# Editing a minibinder against a VapC family toxin

The target is a type II toxin-antitoxin system VapC family toxin from Planctomycetia.

Target sequence: MPRNRRFGLDTSVVLRLLTGEPEPQAERAAQFLVEALDSGDWLIVSDLVICEAYFALHTHYEVPKREAIDILAQMLTEGPVQAVDGSPVLNVLKASAKGSQKPGFVDRLIQAQYEALKAETVSFEKASRRLPRTQVL

Starting binder: SVEHYEEVVEMLRRLVGRIERKVEKLRRQVEGGKPEKAGLYRFRRRLLSFNRLILRMAEEILERKRRAQ

The predicted pose of the binder on its target:
């Protein structure tokens, strides 16, 4: 039974948990994680953190885009951390893992968030023409 | 409380298992003539090693909880 405490993990913590580097900080993050789970606390990551982690994995750690998407989807489905309630991010991650990277994961997520608000997306990204309810200028 | 944490440990075991399968698939691809996957293979092995550490830490907590029961 989860307890009432809710912890939002920022990108620095998420990256330690996803990379195991640097070892001292990664171990401290791991210790926090297992103790929070012992207390029954919720561990939550925002869409912004997911996007920042995605870019950091690809650009800093040289992880291919699809693999970064797979890692983040796995964290949210099989791991001890959860997306924000109601966010489309997990569904977008899963769709992006199977599809073309044009448009990329972040562009797909932007469109999904606006679609949930019944808003059309406006973009300069030519590849975004492939997305529903999207106008490319 | 013990029952809840047993579920946590089982979740972590499943996660480690999925990473293990990904690592094995990548190993086969590298050995099968896809050397461009070697960097990804090394990254996934590191991720596996770290998630195994997390699992061991969780298992130690579970063992302490069982002794206190």
């Amino acid at each position: 039974m989860p307890r009432n405490r809710r912890f939002g993990l920022d990108t620095s913590v998420v990256l330690r948990l996803l990379t195991g580097e640097p070892e001292p900080q990664a171990e401290r993050a791991a210790q926090f994680l297992v103790e929070a789970l012992d207390s029954g606390d919720w561990l939550i990551v925002s869409d912004l953190v997911i996007c920042e982690a995605y870019f950091a994995l690809h650009t800093h750690y040289e992880v291919p885009k699809r693999e970064a998407i797979d890692i983040l989807a796995q964290m949210l489905t099989e791991g001890p951390v959860q997306a924000v309630d109601g966010s489309p991010v997990l569904n977008v991650l899963k769709a992006s893992a199977k599809g073309s990277q044009k448009p990329g994961f972040v562009d797909r997520l932007i469109q999904a968030q606006y679609e949930a608000l019944k808003a059309e997306t406006v973009s300069f990204e030519k590849a975004s023409r492939r997305l529903p309810r999207t106008q490319v200028l | 409380s013990v029952e809840h944490y047993e579920e946590v440990v089982e979740m972590l075991r499943r996660l480690v298992g999925r990473i293990e399968r990904k690592v094995e698939k990548l190993r086969r691809q590298v050995e099968g003539g896809k050397p461009e996957k070697a960097g990804l293979y090394r990254f996934r092995r590191r991720l596996l090693s770290f998630n195994r550490l997390i699992l061991r830490m969780a298992e130690e907590i579970l063992e302490r909880k069982r002794r206190a029961q």

All structures and effects described here are computed predictions of the binding interface, not measurements.

## Round 1: Arg18Phe and Leu40Glu

Are these edits harmful or helpful? The binder's Arg18 forms a salt bridge with target Glu78, and its Leu40 rests against target Glu67.

Harmful, the predictions suggest, so the starting design remains the reference. Phe18 gives up the bridge and only grazes target Gln74, while Glu40 puts a negative charge beside Glu67. Either the lost attraction or the new repulsion could be responsible.

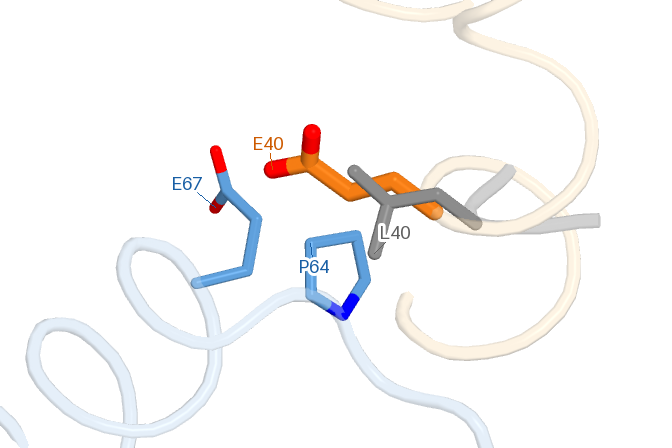
Leu40Glu near target Pro64 and Glu67, with the old side chain in gray, the new one in orange and target residues in blue. Dashes in these pictures mark polar contacts in a single prediction; the text follows the consensus of the predictions, so the two can differ.

## Round 2: Leu15Tyr and Leu40Phe

What do these edits do to binding strength? Leu15, in the binder's first helix, touches target Gln74 and Glu78. Leu40, in the second, meets target Glu67.

Predicted binding strength increases, and this becomes the reference. Tyr15 keeps the old contacts and extends to target Met75, Gly79 and Pro80, while Phe40 meets target Pro64. The broad tyrosine ring plausibly covers this patch better, though the paired edits share the credit.

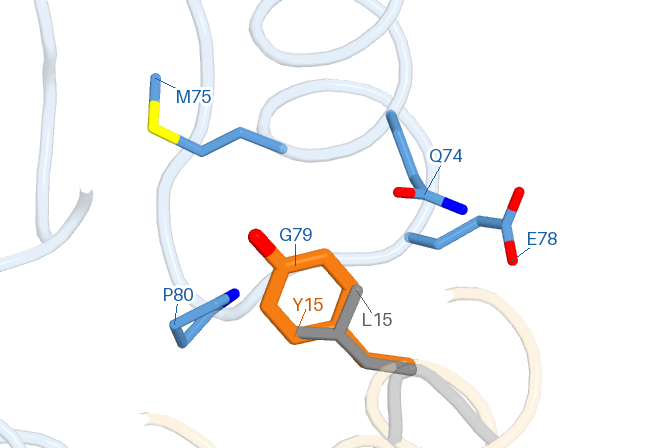
Leu15Tyr with target Gln74, Met75, Glu78, Gly79 and Pro80.

## Round 3: Val8Leu and Arg18His

Is this variant an improvement over the reference? The binder's Val8 sits against target Leu37, and Arg18 pairs with target Glu78.

No, it's a predicted step backward. Leu8 still touches Leu37, but His18 trades the salt bridge for contact with target Gln74. Binder His4 and Tyr5 also lose hydrogen bonds to the target backbone, so the larger leucine may be nudging the first helix.

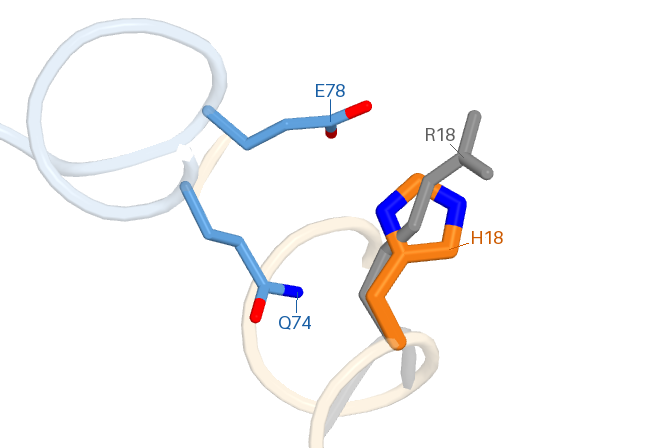
Arg18His with target Gln74 and Glu78.

## Round 4: Arg14Lys and Phe43Ala

Does this pair hurt or help? Binder Arg14 brushes target Glu78, while Phe43 nestles among target Thr19, Leu57, Tyr61, Val63 and Ile71.

Neither, in the predictions, and the reference stays. Lys14 makes no lasting contact, and Ala43 keeps only Val63. Neighboring binder arginines gain contacts, but that doesn't fully explain why the ring is so little missed.

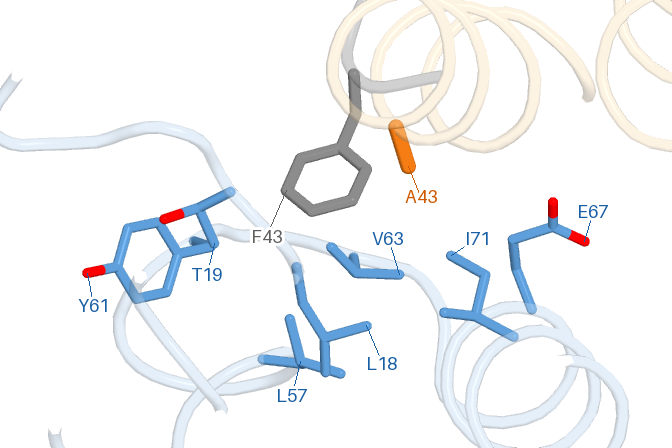
Phe43Ala with target Thr19, Leu57, Tyr61, Val63 and Ile71.

## Round 5: Arg46Asn and Ile61Val

How does binding respond to these edits? The binder's Arg46 bridges to target Glu21, and its Ile61 lies against target Val34.

Predicted strength is about the same, so neither is kept. Asn46 only skims target Thr19 and Glu21, and Val61 touches target Asp38 instead of Val34. The Glu21 bridge seems dispensable.

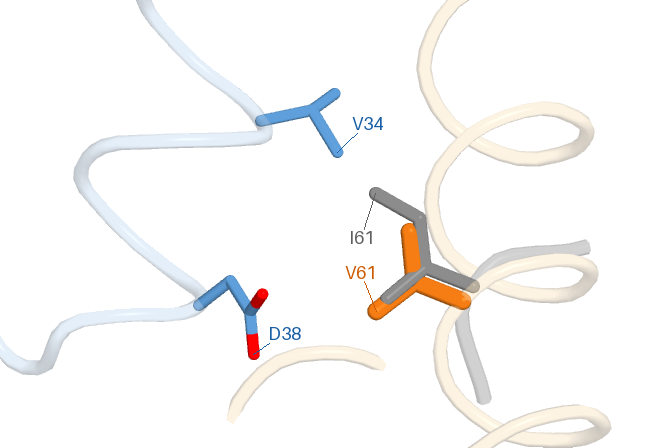
Ile61Val with target Val34 and Asp38.

## Round 6: Tyr5Met

Does Tyr5Met improve on the reference? The binder's tyrosine hydrogen-bonds to the backbone of target Val34 and touches target Leu37 and Asp38.

Yes, it's a predicted improvement, and Met5 is carried forward. It keeps only the Asp38 contact. Elsewhere, binder Arg44 gains a hydrogen bond to target Gln74, and Arg18 loses its salt bridge. A flexible side chain may let the helices settle better, but the contacts offer no clear explanation.

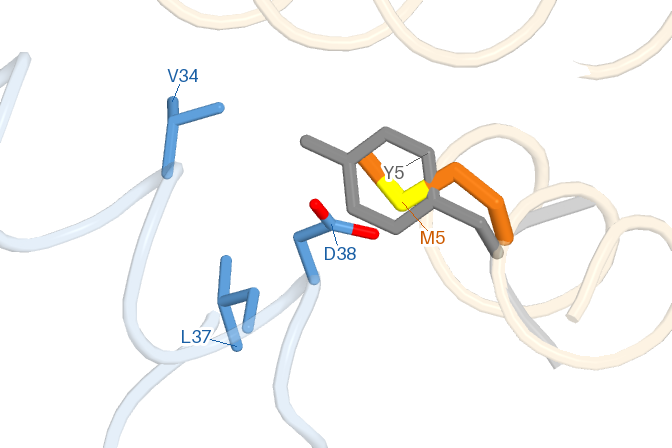
Tyr5Met with target Val34, Leu37 and Asp38.

## Round 7: Val8His and Arg14Lys

Are these substitutions harmful or helpful? Binder Val8 touches target Leu37, while Arg14 now has no regular partner.

Harmful, by prediction, and both are dropped. His8 still meets Leu37 and Lys14 grazes target Glu78, but binder His4 loses its backbone hydrogen bond to the target. Since that also happened with Leu8, position 8 may have little room for a larger residue.

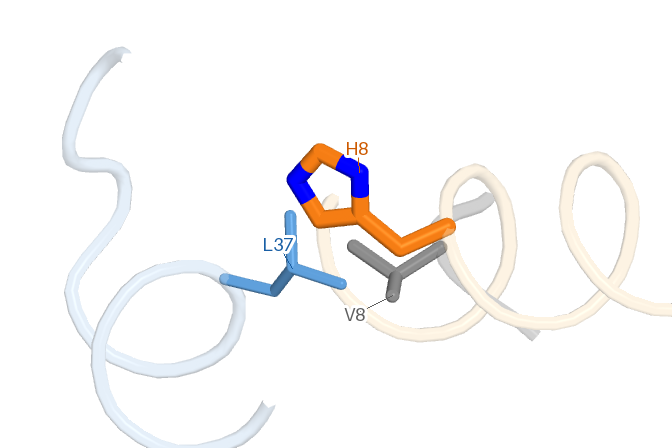
Val8His with target Leu37.

## Round 8: Ile54Lys and Lys65Glu

What is the impact of this pair? The binder's Ile54 lies against target Ala30 and Leu33, and Lys65 forms a salt bridge with target Asp38.

Predicted binding strength falls sharply, and the binder can no longer be placed reliably. There are no new contacts to interpret, but chemistry suggests two problems: a charge pushed into a hydrophobic patch, and an acid facing another acid.

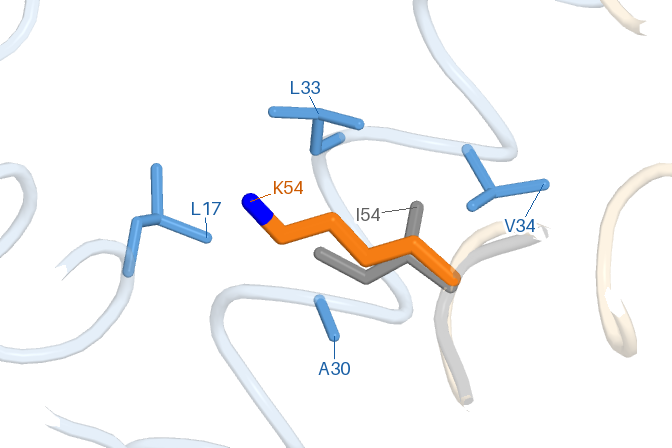
Ile54Lys with target Leu17, Ala30, Leu33 and Val34.

## Round 9: Tyr15Arg

Is Tyr15Arg better than the reference? The binder's tyrosine spans target Gln74, Met75, Glu78, Gly79 and Pro80.

No, it's a large predicted step backward. Arg15 makes only glancing contact with Met75 and Glu78, and binder Leu12 loses Pro80. Despite the nearby acid, this site appears to reward broad packing over positive charge.

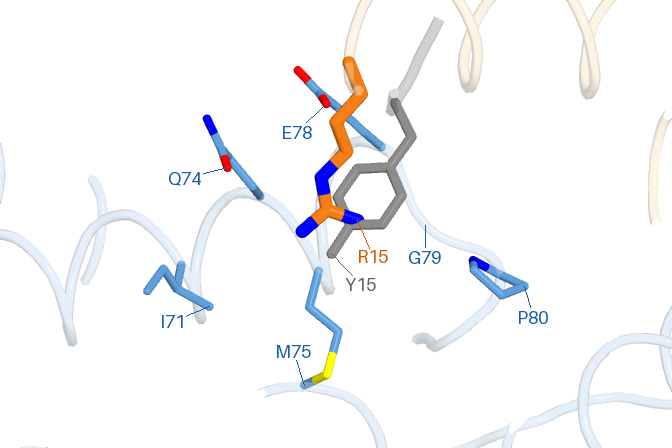
Tyr15Arg with target Gln74, Met75, Glu78, Gly79 and Pro80.

## Round 10: Arg44Lys

Does Arg44Lys hurt or help? The binder's arginine bridges to target Glu67, touches Ile71 and hydrogen-bonds to Gln74.

Neither, according to the predictions, so Arg44 stays. Lysine retains only Ile71, while binder Arg18 regains its bridge to target Glu78. That may compensate, or the lost polar contacts may contribute little.

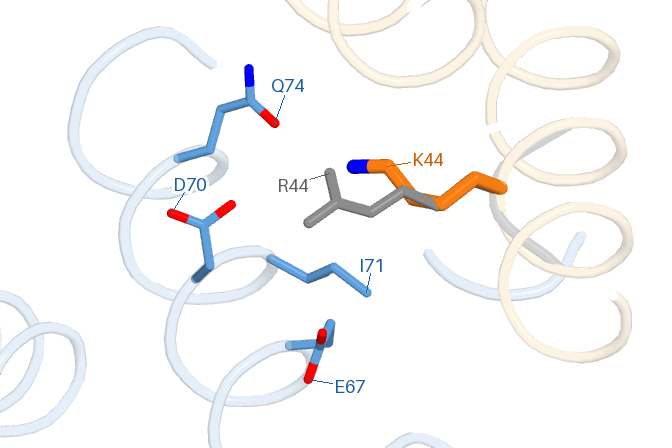
Arg44Lys with target Glu67, Asp70, Ile71 and Gln74.

## Round 11: Leu12Phe and Ala58Ile

How do these larger side chains affect binding? Binder Leu12 touches target Pro80, and Ala58 just reaches target Val34.

Predicted strength is essentially unaffected, and the reference stands. Phe12 keeps Pro80, and Ile58 sits more firmly against Val34. The extra bulk seems to fit without adding much.

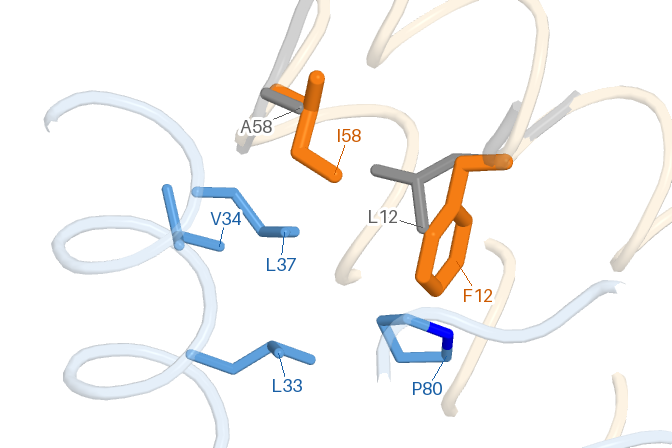
Leu12Phe and Ala58Ile with target Leu33, Val34, Leu37 and Pro80.

## Round 12: Phe40Leu and Leu47Arg

Is this variant an improvement? The binder's Phe40 touches target Pro64 and Glu67, and its Leu47 rests on target Leu18.

Yes, a predicted improvement, and it becomes the reference. Leu40 keeps the same partners. Arg47 holds on to Leu18, hydrogen-bonds to its backbone and reaches target Ile71. Binder Tyr15 also gains a backbone hydrogen bond with target Gln74. Arginine's long stem and polar tip may suit this spot, though it isn't tested alone.

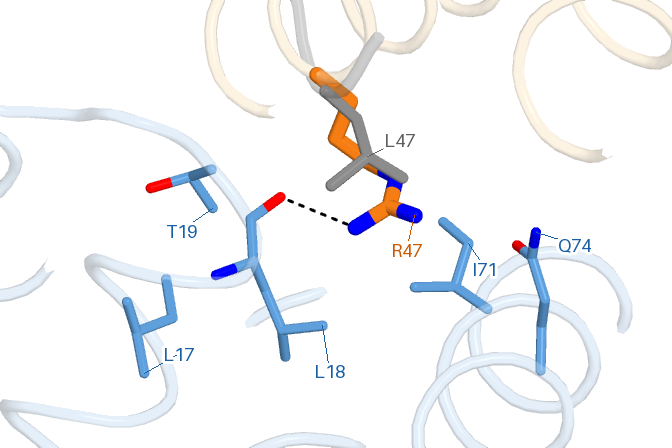
Leu47Arg with target Leu18, Ile71 and Gln74.

## Round 13: Ile19Leu and Ala58Leu

Are these leucines harmful or helpful? Binder Ile19 lightly touches target Gln74, as Ala58 does target Val34.

Harmful, the modelling suggests. Leu19 has no stable contact, while Leu58 reaches target Val34 and Leu37. Binder His4 loses its hydrogen bond, and Met11 loses target Gly79. Isoleucine was tolerated at 58, so leucine's shape may be at fault, or the edit at 19.

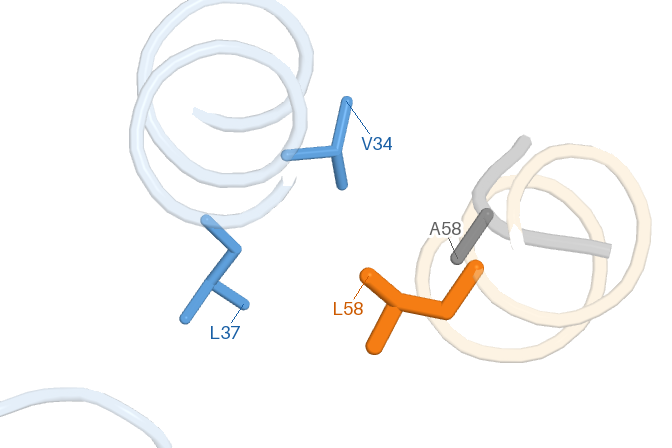
Ala58Leu with target Val34 and Leu37.

## Round 14: Leu12Lys and Phe50Asn

What happens to binding with this pair? The binder's Leu12 touches target Pro80, and Phe50 fits among target Leu17, Gly20, Ala26 and Ala30.

Predicted strength drops steeply. Lys12 bridges to target Glu78, and Asn50 hydrogen-bonds to the Leu17 backbone and touches Gly20. These polar gains probably cannot repay the lost hydrophobic packing.

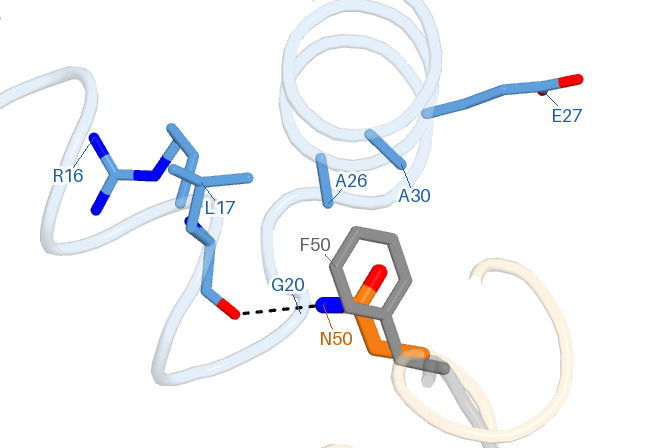
Phe50Asn with target Leu17, Gly20, Ala26 and Ala30.

## Round 15: His4Arg and Ile61Val

Does this variant beat the reference? Binder His4 hydrogen-bonds to the backbone of target Leu37, and Ile61 touches target Val34.

No, it's predicted to be on par, and is not kept. Arg4 preserves the hydrogen bond, while Val61 only skims Val34 and target Asp38. Both positions appear to allow some variation.

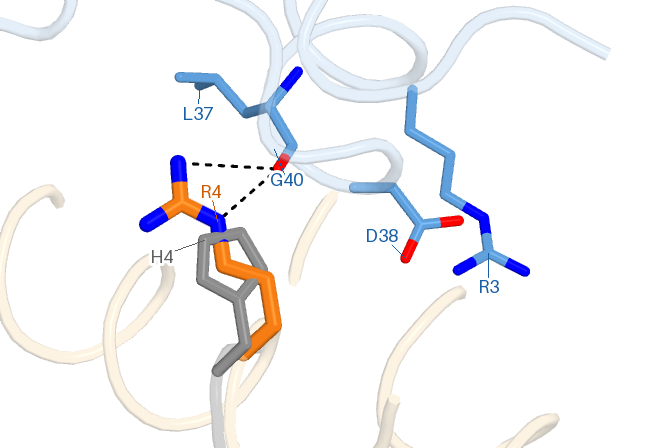
His4Arg with target Leu37, Asp38 and Gly40.

## Round 16: Phe43His and Ile54Met

Do these edits hurt or help? The binder's Phe43 contacts target Thr19, Leu57, Tyr61 and Val63, and Ile54 contacts target Ala30 and Leu33.

They hurt, in the predictions. His43 keeps only Thr19 and Val63, Met54 adds target Val34 and Pro80, and the binder's bridges to target Asp70 disappear. Since Ala43 was tolerated, lost packing alone is an unlikely cause. Histidine's polarity or methionine's reach may be unsettling the fit.

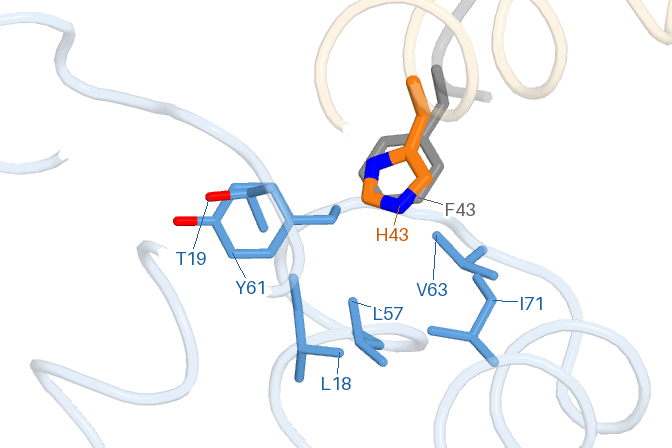
Phe43His with target Thr19, Leu57, Tyr61 and Val63.

## Round 17: Met11Asp and Phe50Tyr

What effect does this pair have? Binder Met11 lies on target Gly79 and Pro80, while Phe50 meets target Leu17, Gly20, Ala26 and Ala30.

Predicted binding strength decreases greatly. The binder shifts, Asp11 finds no lasting partner, and Tyr50 retains only Leu17. The added hydroxyl may not fit, and aspartate is a poor substitute for methionine's greasy surface. Either could drive the shift.

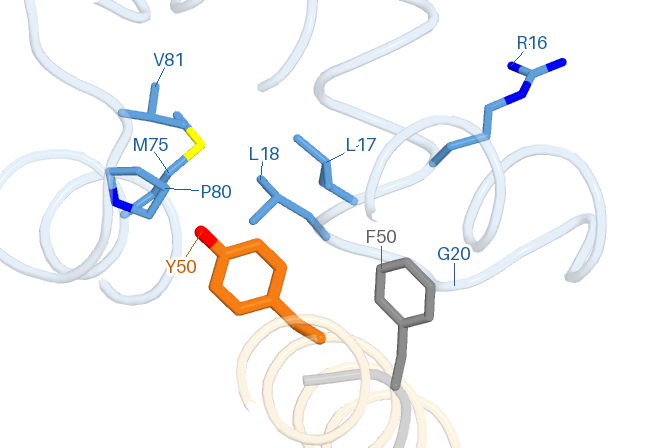
Phe50Tyr with target Arg16, Leu17, Leu18 and Gly20.

## Round 18: Leu12Phe and Arg44Lys

Is this combination an improvement? The binder's Leu12 touches target Pro80, while Arg44 now bridges to target Glu67 and Asp70 and touches Ile71.

No, it's on par in the predictions. Phe12 adds target Leu33 and Leu37, and Lys44 keeps only Glu67. As before, both substitutions seem tolerated without benefit.

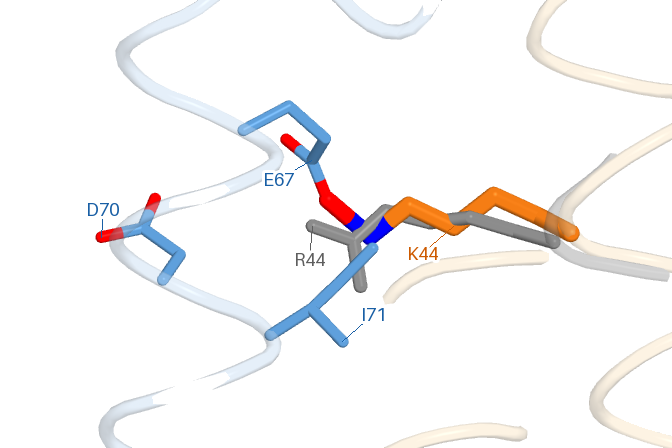
Arg44Lys with target Glu67, Asp70 and Ile71.

## What this target wants from a binder

The best design comes from round 12 and carries Tyr5Met, Leu15Tyr and Leu47Arg, with position 40 back at leucine. It is predicted to bind far better than the start, with a confidently modelled interface.

Final binder: SVEHMEEVVEMLRRYVGRIERKVEKLRRQVEGGKPEKAGLYRFRRRRLSFNRLILRMAEEILERKRRAQ

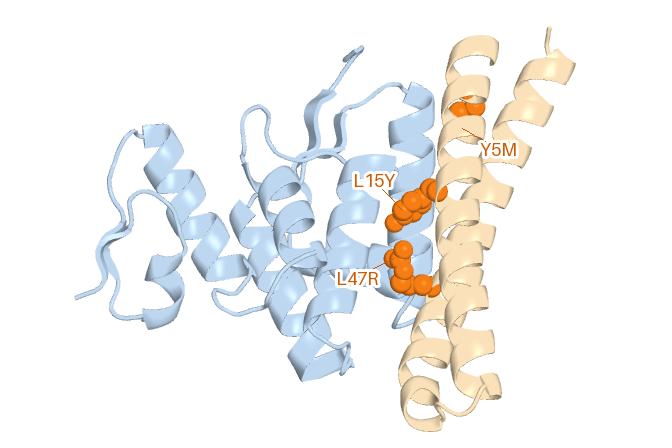
The final complex, with the target in pale blue, the binder in pale orange and side chains that differ from the start as orange spheres.

On the binder's first helix, the predictions favor Tyr15 spread over the target's Gln74 to Pro80 stretch, hydrophobic residues at 11 and 12 beside it, a compact valine at 8 and methionine over tyrosine at 5. On the second, they favor Phe50 against target Leu17 and Ala26, Ile54 against Ala30 and Leu33, and Arg47 reaching the Leu18 backbone. Much of this evidence comes from paired edits, so individual credit is uncertain.

Positive binder residues at 18, 22, 44 and 65 complement the target's acids, though individual bridges can be expendable, as at 44 and 46. Phe43 also seems less important than its contacts imply.

The predictions disfavor arginine at 15, polar or charged replacements at 11, 12, 50 and 54, extra bulk at 8, and acids at 40 or 65, facing target Glu67 and Asp38.